# Reading the interface between a nanobody and a DUF1934 protein

The surface this nanobody covers is a stretch of beta strands and their connecting loops, where aromatic and aliphatic side chains lie among charged ones. It belongs to the target, a DUF1934 domain-containing protein from Bacillota. Every structure and binding outcome described here is computed, and none is measured.

Target sequence: MRKDVQVSVLGILNAGGGPEAILTRTTGICSPQGGGCQVSYWELDEHGNVTDNRLFLSQTEIRLDRSGAISGSFRFMPGERTKALYRTPFGEIGFLAETESCTMEADGNGLEARLEYRLYEGGRLFSQNILSVRIKEDGMAGPVLDHTTRRNHI

Starting nanobody (VHH) sequence: QVQLVESGGGLVQAGGSLRLSCAASGRINGMLARGWFRQAPGKERDIVAAIFNSDGRIYYADSVKGRFTISRDNAKNTVYLQMNSLKPEDTAVYYCNAIGLGSGGFSYDESWGQGTQVTVSS

A model of the two together, with the target as the first chain:
């Protein structure tokens, strides 16, 4: 069953200049899916362009599909190196993601996932990354009754 | 969060040359590629050239191959566009663009300069 949720994504990126953090808080939709939860949410860039995110959270893997001006898919599995391809306005960029840890904990109030990984581009370490995701069920989440407006649009 | 400042535009006769510069500042970590776009009056913004940070791979639009050269100076965080054998059809506002991964690789970071006018007269 689809549920309206509060989505908090804290990303910490270190690409050689020290860690930089970006917090995204928005609303999204959480749907149960094969052994985990798929969370859909939207981000706005500084120019007002929308990026659609689909994040699959489970005990054993995390997947991210992004669609927007830059599009791509990542799959994170502990102990694995996985390939990703980003499509950009300048062409395609390949990454190799090395997952150091991937955890997910659920309680009565929501879901928290934590991911630590490294990205390699062109055979070189591009970045060290930490991702923390908190999903909190909106307190009055119920069936969507024939609505044409999605909550993650505001 | 990357700020881009272009310079080097101006008026030039057909067959002449100009060199554009684009200096980057701010959050320059995580940049993947930088490049040049241009927009002629009444037209959409089109890619001209790009250079990728990791391997130095270069892209040129067909209309500028052999005439334009993109290069970089990593110590100055600057990319250049050397424009030779200019034609009136190259008249446009030229924009610098940078792209990169944002936090955790889940956000994108795209930045544009304010643009510099290039006018090529007959």
């Amino acid at each position: 069953m689809r549920k309206d949720v509060q989505v908090s994504v804290l990303g910490i990126l270190n690409a050689g200049g020290g860690p930089e953090a970006i917090l995204t808080r928005t609303t999204g939709i959480c749907s149960p899916q094969g052994g985990g939860c798929q969370v859909s949410y939207w981000e706005l860039d500084e120019h007002g362009n929308v990026t659609d995110n689909r994040l699959f959270l489970s005990q054993t893997e995390i997947r991210l599909d992004r669609s927007g001006a830059i599009s791509g898919s990542f799959r994170f599995m502990p102990g694995e190196r996985t390939k990703a391809l980003y499509r950009t306005p300048f062409g395609e960029i390949g990454f190799l993601a090395e997952t150091e840890s991937c955890t997910m904990e659920a309680d009565g109030n929501g879901l928290e996932a934590r991911l630590e990984y490294r990205l390699y581009e062109g055979g070189r370490l591009f970045s060290q990354n930490i991702l923390s995701v908190r999903i909190k069920e909106d307190g009055m989440a119920g069936p969507v009754l024939d609505h044409t407006t999605r909550r993650n649009h505001i | 969060q990357v700020q881009l400042v272009e310079s080097g535009g101006g008026l030039v006769q057909a067959g002449g040359s100009l060199r554009l510069s684009c200096a980057a500042s701010g959050r320059i970590n995580g940049m993947l590629a930088r490049g040049w776009f241009r927009q002629a009056p009444g037209k959409e913004r089109d890619i001209v050239a790009a250079i990728f940070n990791s391997d130095g791979r270069i892209y040129y639009a067909d209309s500028v191959k052999g005439r334009f050269t993109i290069s970089r100076d990593n110590a100055k965080n600057t990319v250049y566009l050397q424009m030779n054998s200019l034609k009136p059809e190259d008249t446009a506002v030229y924009y610098c663009n940078a792209i990169g991964l944002g936090s955790g690789g889940f956000s994108y970071d795209e930045s544009w300069g304010q643009g510099t006018q290039v006018t090529v007269s007959s």

Residues are numbered sequentially along each chain, without an antibody numbering scheme. Each round makes substitutions in the running best, which at first is the starting nanobody.

## Round 1: E110R

How is E110R predicted to fare against the running best? About equally, so it is not kept.

The binder's Glu110, in CDR3, only grazes the target's Ala69 and Pro89. Arginine lies against both and against Ile70, while the binder's Ile99 loses contact with Pro89. The new charge finds no partner, and the added packing may simply offset what is lost.

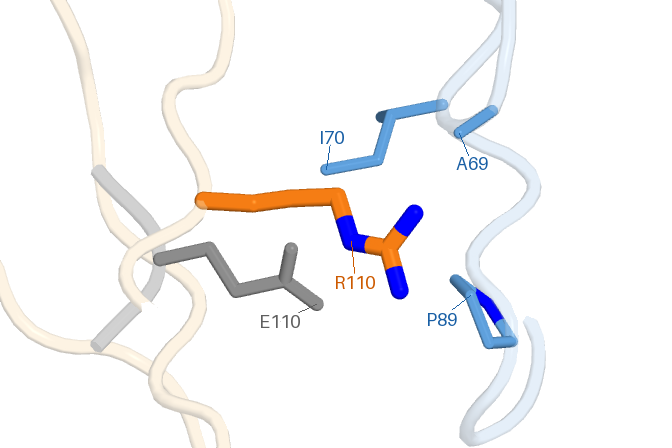
E110R beside target Ala69, Ile70 and Pro89, with the old side chain gray, the new one orange and the target's residues blue. In every panel, a dashed line is a polar contact in that particular model; the text counts only contacts that most of the models share.

## Round 2: S103V

Is S103V expected to be a better binder, a worse one, or equivalent? Equivalent, and the serine stays.

The binder's Ser103, in CDR3, rests against the target's Gly11 and Ile22, and valine does the same. A more hydrophobic side chain that reaches no new partner seems to add little here.

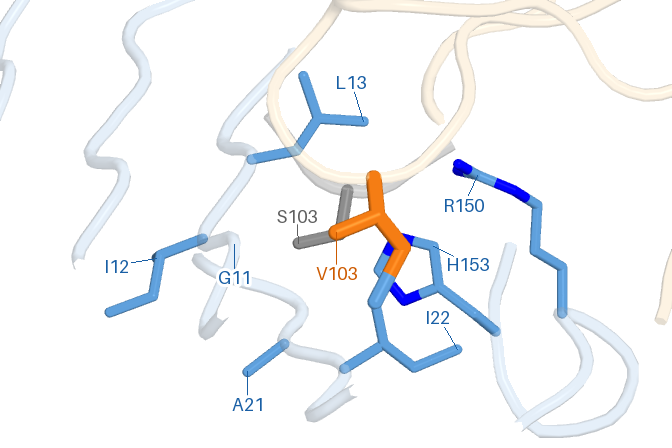
S103V with target Gly11, Ile12, Leu13 and Ile22.

## Round 3: G102V

Should G102V be considered a gain-of-binding variant? Yes, it is predicted to gain binding and becomes the running best.

The binder's Gly102, in CDR3, has no side chain and only brushes the target's Leu13. Valine packs against the target's Ile22, a nonpolar pairing that plausibly explains the gain. Elsewhere, the binder's Gln1 and Ser107 form hydrogen bonds to the target's His153 and Arg151 respectively, while its Asn97 and Ile99 lose packing on the target's Phe90 and Pro89.

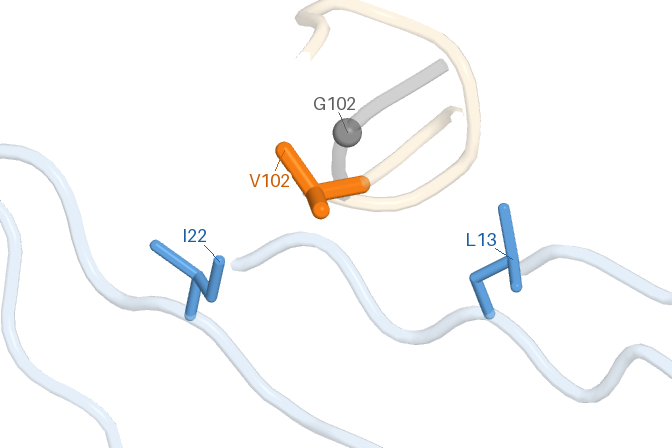
G102V with target Leu13 and Ile22.

## Round 4: L101M

Is L101M positive, negative or null for predicted affinity? Null, most likely, so the leucine remains.

The binder's Leu101, in CDR3, sits among the target's aromatic Tyr86, Phe95 and Phe126. The longer, more flexible methionine keeps these neighbors and also reaches Leu13 and Leu119, though the binder's Ser103 slips off the target's Ile22. Leucine apparently serves this hydrophobic patch well enough already.

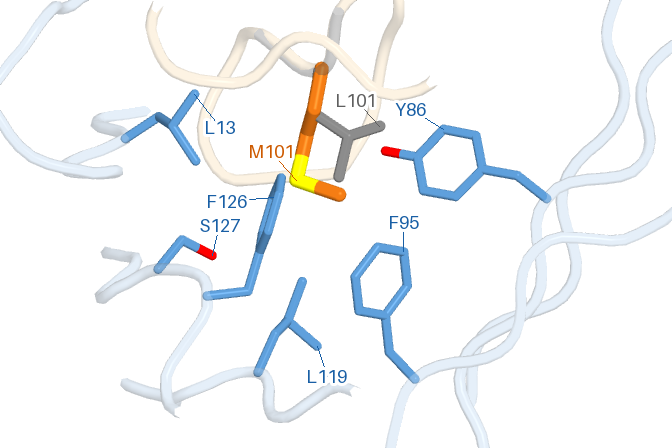
L101M among target Leu13, Tyr86, Phe95, Leu119 and Phe126.

## Round 5: L32R

How does L32R compare with the running best in the prediction? It fares worse and is set aside.

The binder's Leu32, in CDR1, lies against the target's Ile93, Phe95 and Phe126. Arginine keeps those contacts and adds a salt bridge to the target's Glu121. Drawing a charged group out of water into such nonpolar surroundings probably costs more than the bridge returns. The binder's Ser103 and Phe106 also lose some packing.

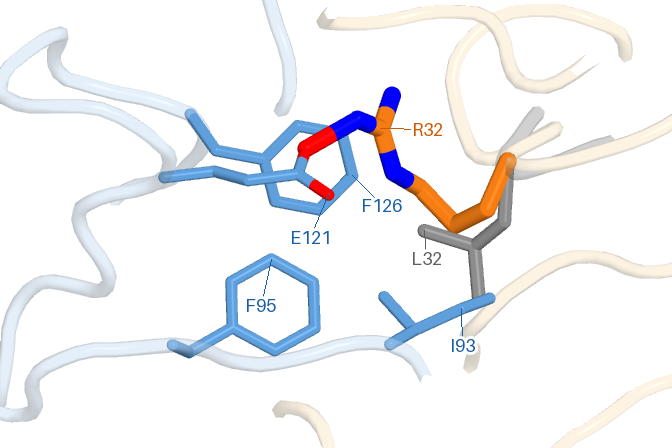
L32R with target Ile93, Phe95, Glu121 and Phe126.

## Round 6: S103G+F106G

Does S103G+F106G make a better, worse or equivalent binder? A better one, by prediction, and both substitutions are carried forward.

In the binder's CDR3, Ser103 touches the target's Ile22, whereas Gly103 makes a backbone-to-backbone hydrogen bond with Ile12. The binder's Phe106 packs against the target's Leu55, Leu64, Phe76, Leu115 and Leu131. Gly106 gives all that up, but keeps the backbone hydrogen bond to the target's Arg66 and adds one to Tyr86.

Nearby, the binder's Gly105 trades its backbone bond to the target's Tyr86 for one to Tyr117, which the binder's Gly104 releases. Glycine allows backbone shapes that other residues resist, so the loop may now fit more closely. Neither substitution can be credited alone.

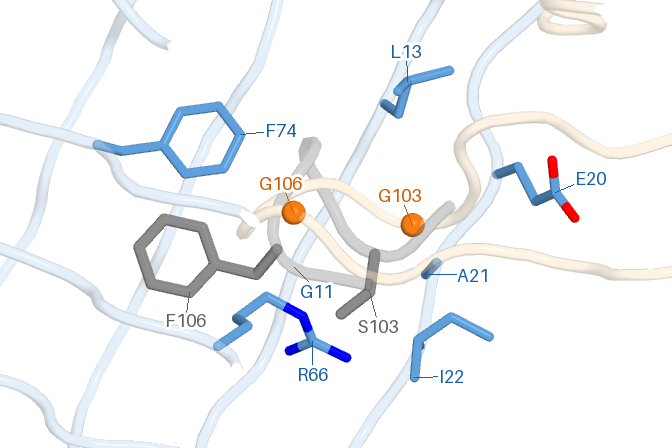
S103G+F106G with target Gly11, Leu13, Ile22, Arg66 and Phe74.

## Round 7: R57M

Does R57M count as a gain in binding? No, it is predicted to lose a great deal, and the arginine stays.

The binder's Arg57, in CDR2, hydrogen-bonds to the backbone of the target's Glu92. Methionine cannot donate such a bond and finds no lasting contact. Backbone bonds from the binder's Gly106 and Glu110 to the target's Tyr86 and His47 also vanish, suggesting that the arginine helps position the wider interface.

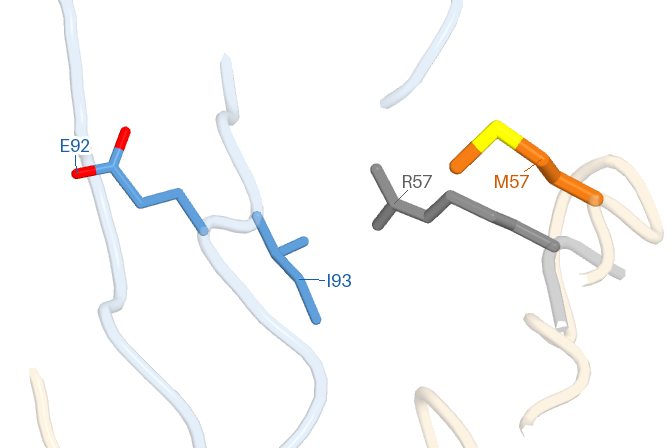
R57M beside target Glu92 and Ile93.

## Round 8: N29D

Would N29D rate as positive, negative or null for computed affinity? Most likely null, so it is not adopted.

The binder's Asn29, in CDR1, touches Ala15 in a glycine-rich target loop. The similarly sized aspartate touches Gly17 too, and the binder's Arg27 gains a hydrogen bond to the backbone of the target's Gly18. Meanwhile, the bond between binder Gly103 and target Ile12 disappears, so gains and losses may cancel.

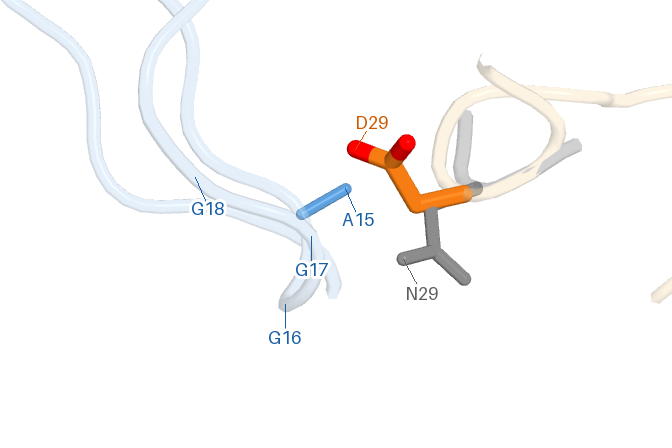
N29D beside the target loop from Ala15 to Gly18.

## Round 9: S107G+E110D

How is S107G+E110D expected to fare against the running best? Worse, and neither substitution is kept.

In CDR3, the binder's Ser107 hydrogen-bonds to the target's Glu43, while glycine merely skims Arg66 and Tyr86. Binder Asp110 retains the backbone bond that Glu110 makes to the target's His47, but brings its negative charge close to the target's Asp45. The bond between binder Gly103 and target Ile12 is also lost. Charge repulsion or a looser loop could be responsible, and this pair cannot separate them.

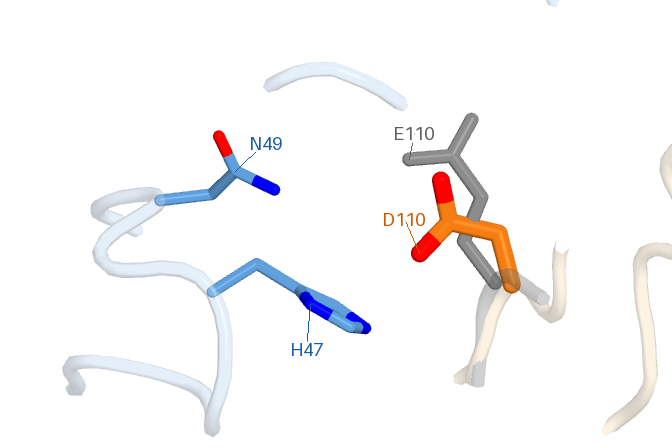
The E110D substitution with target His47 and Asn49.

## Round 10: S107A

Is S107A modelled as a better binder, a worse one, or an equal? An equal, leaving the running best unchanged.

Alanine removes the hydroxyl through which the binder's Ser107 bonds to the target's Glu43, and makes only glancing contact with Arg66, Tyr86 and Arg151. That hydrogen bond therefore looks dispensable, and its loss alone is unlikely to explain round 9.

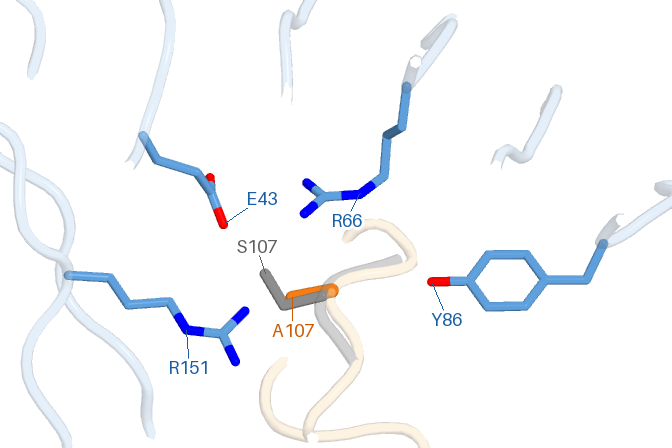
S107A with target Glu43, Arg66, Tyr86 and Arg151.

## Round 11: S107T

Should S107T be classed as gaining binding? No, its predicted effect is neutral, and Ser107 remains.

Threonine keeps a hydroxyl and adds a methyl group. It hydrogen-bonds to the target's Arg66 in place of Glu43 and packs against Arg151. Since serine, alanine and threonine fare alike, this binder position seems to accept small side chains without needing a particular partner.

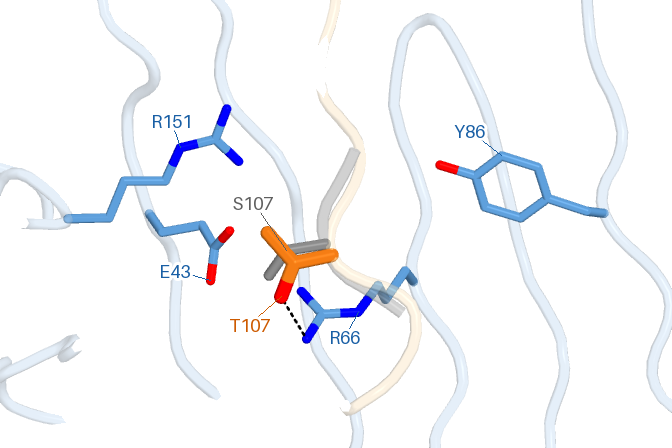
S107T with target Glu43, Arg66, Tyr86 and Arg151.

## Round 12: A33V

Is A33V positive, negative or null for predicted affinity? Positive, most likely, and it joins the running best.

The binder's Ala33, in CDR1, is one of several nonpolar residues around the target's Phe90. Valine meets the same ring with a larger, branched side chain and probably fills the space more snugly. The binder's framework residue Ile47 also gains contact with the target's Pro89, while binder Ile99 leaves target Thr88.

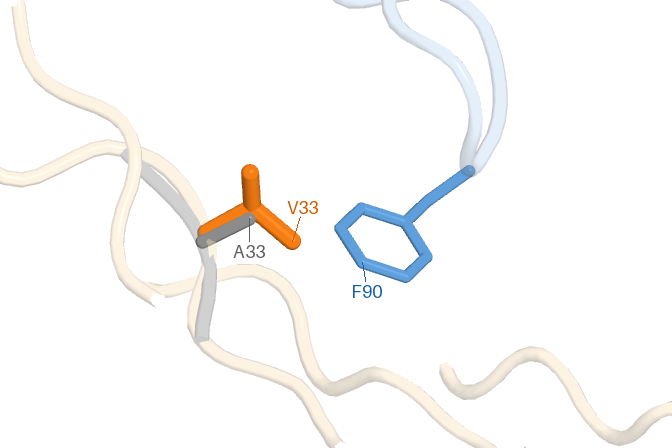
A33V beside target Phe90.

## Round 13: N29D

With Val33 in place, how does N29D fare in the prediction? About the same as the running best, so it is not kept.

The binder's Asn29 now touches the target's Ala15 and Gly17. Aspartate preserves these contacts and accepts a hydrogen bond from the Gly17 backbone, while binder Arg27 again bonds to target Gly18. Such bonds on a probably exposed loop may do little more than replace bonds to water.

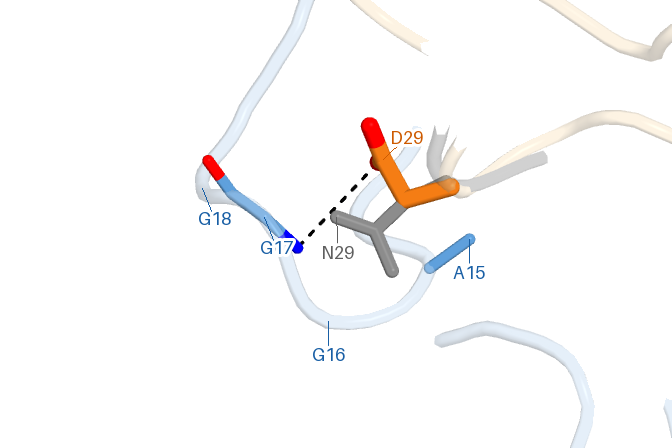
N29D with target Ala15, Gly16, Gly17 and Gly18.

## Round 14: L101M

On the current running best, is L101M expected to bind better, worse or equivalently? Equivalently, and Leu101 is retained.

Methionine again adds the target's Leu13 and Leu119 to the aromatic residues that leucine touches. The binder's Ser107 also gains a backbone hydrogen bond to the target's Tyr86. The extra reach may be offset by the cost of holding a flexible side chain still.

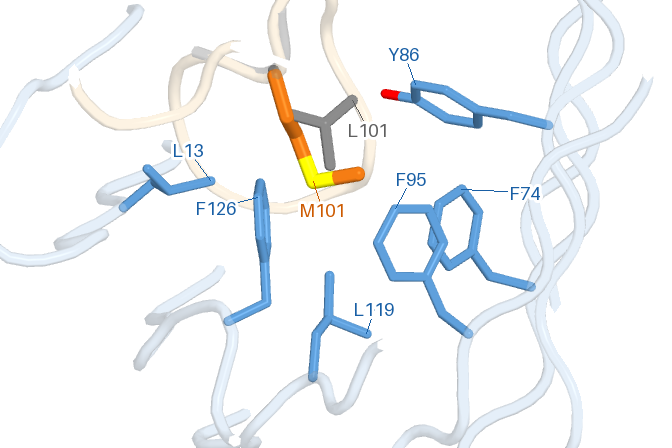
L101M with target Leu13, Tyr86, Phe95, Leu119 and Phe126.

## Round 15: V102G

Is V102G a gain-of-binding variant? No, the predicted loss is large, and the valine stays.

The binder's Val102 packs against the target's Ile22, whereas glycine makes only faint contact with Ile22 and Leu13. The binder's Gly105 and Tyr108 also lose their backbone bonds to the target's Tyr117 and Arg151. Together with round 3, this suggests that valine both covers a nonpolar spot and steadies the glycine-rich CDR3.

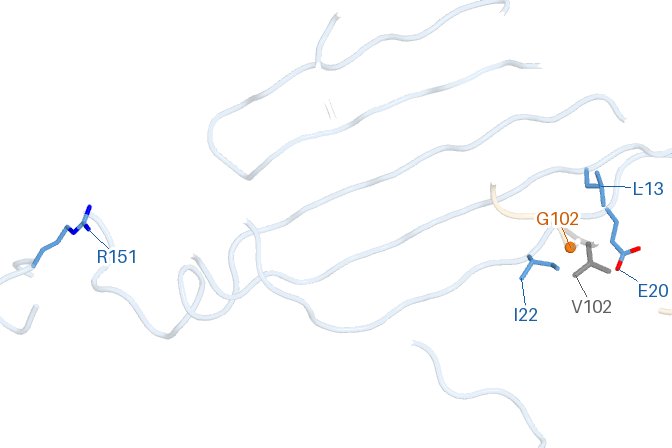
V102G with target Leu13, Glu20, Ile22 and Arg151.

## Round 16: A50M

How does A50M rate for computed affinity: positive, negative or null? Strongly negative, most likely, so Ala50 is retained.

The binder's Ala50, in CDR2, touches the target's Phe90, and so does methionine. However, binder Ile47 loses contact with target Pro89, and binder Tyr108 and Glu110 lose their backbone bonds to target Arg151 and His47. Methionine is probably too bulky for the space around the ring and shifts the nanobody on its site.

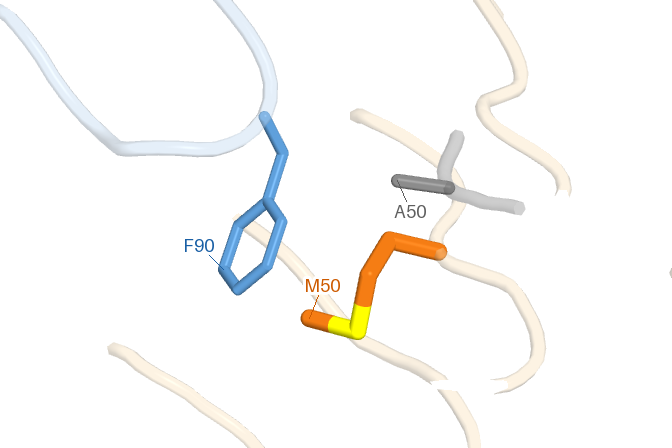
A50M beside target Phe90.

## Round 17: N29D+L101M

How is N29D+L101M predicted to compare with the running best? It fares about equally, and the pair is not adopted.

The binder's Asp29 adds the hydrogen bond to the target's Gly17 backbone that Asn29 lacks, and its Met101 extends leucine's contacts to the target's Leu13 and Leu119. The binder's Ser54, meanwhile, loses its hydrogen bond to the target's Glu121. Substitutions that are neutral separately show no sign of helping each other.

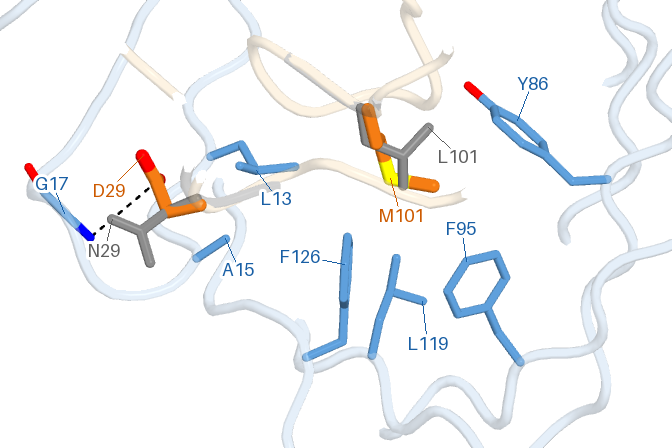
N29D+L101M with target Ala15, Gly17, Leu13, Tyr86, Phe95, Leu119 and Phe126.

## Round 18: G105R+Y108E

Does G105R+Y108E give a better, worse or equivalent binder? A worse one, by prediction, so neither substitution is kept.

In CDR3, the binder's Gly105 makes backbone hydrogen bonds to the target's Arg66 and Tyr117. Arginine exchanges them for a hydrogen bond to Thr24 and a salt bridge to Glu43. The binder's Tyr108 packs against the target's Ile70 and Tyr86 and bonds through its backbone to Arg151, while glutamate only brushes His153. The new polar contacts apparently cannot replace what is lost, though either substitution could be the cause.

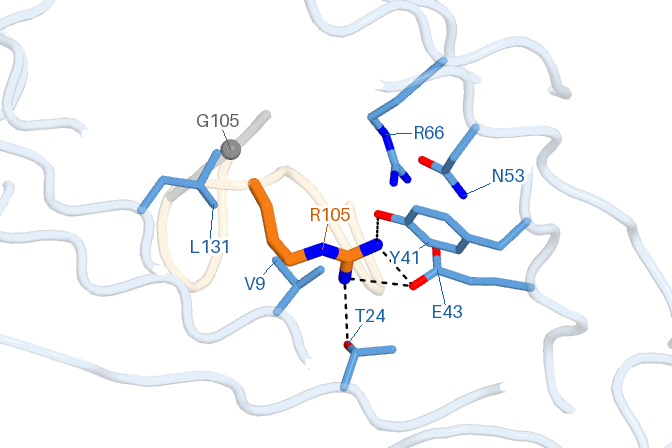
The G105R substitution with target Thr24, Tyr41, Glu43 and Arg66.

## The resulting design

The overall best design carries A33V+G102V+S103G+F106G. It is predicted to bind far better than the starting nanobody, and its interface is modelled with confidence.

Final sequence: QVQLVESGGGLVQAGGSLRLSCAASGRINGMLVRGWFRQAPGKERDIVAAIFNSDGRIYYADSVKGRFTISRDNAKNTVYLQMNSLKPEDTAVYYCNAIGLVGGGGSYDESWGQGTQVTVSS

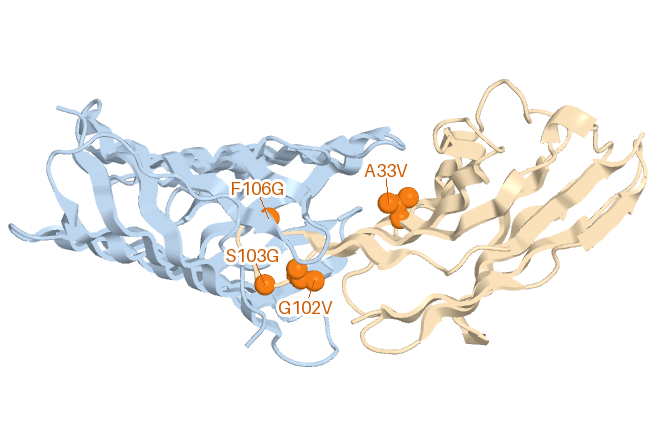
The whole final complex, with the target pale blue, the binder pale orange and the side chains that differ from the start as orange spheres.

## What this target wants from a binder

The predictions favor a close, nonpolar fit around the target's Phe90, supplied by the binder's Val33, Phe37, Ile47, Ala50, Phe52 and Ile99. Size matters by position: valine does better than alanine at 33, while alanine does far better than methionine at 50. The target's neighboring patch of Tyr86, Ile93, Phe95 and Phe126 suits leucine at binder position 32 and either leucine or methionine at 101.

In CDR3, the predictions favor valine at 102 against the target's Ile22, followed by a glycine-rich stretch whose backbone bonds to the target's Ile12, Arg66, Tyr86 and Tyr117. The glycines at 103 and 106 are supported only as a pair, as is keeping Gly105 with Tyr108. In CDR2, arginine at 57 is favored, probably for its bond to the backbone of the target's Glu92. Binder positions 29 and 107 tolerate conservative changes.

The predictions argue against charge at binder position 32, bulk at 50, glycine at 102 and methionine at 57. They also suggest caution about bringing an acidic side chain near the target's Asp45. An added salt bridge or a longer set of contacts does not by itself raise predicted affinity.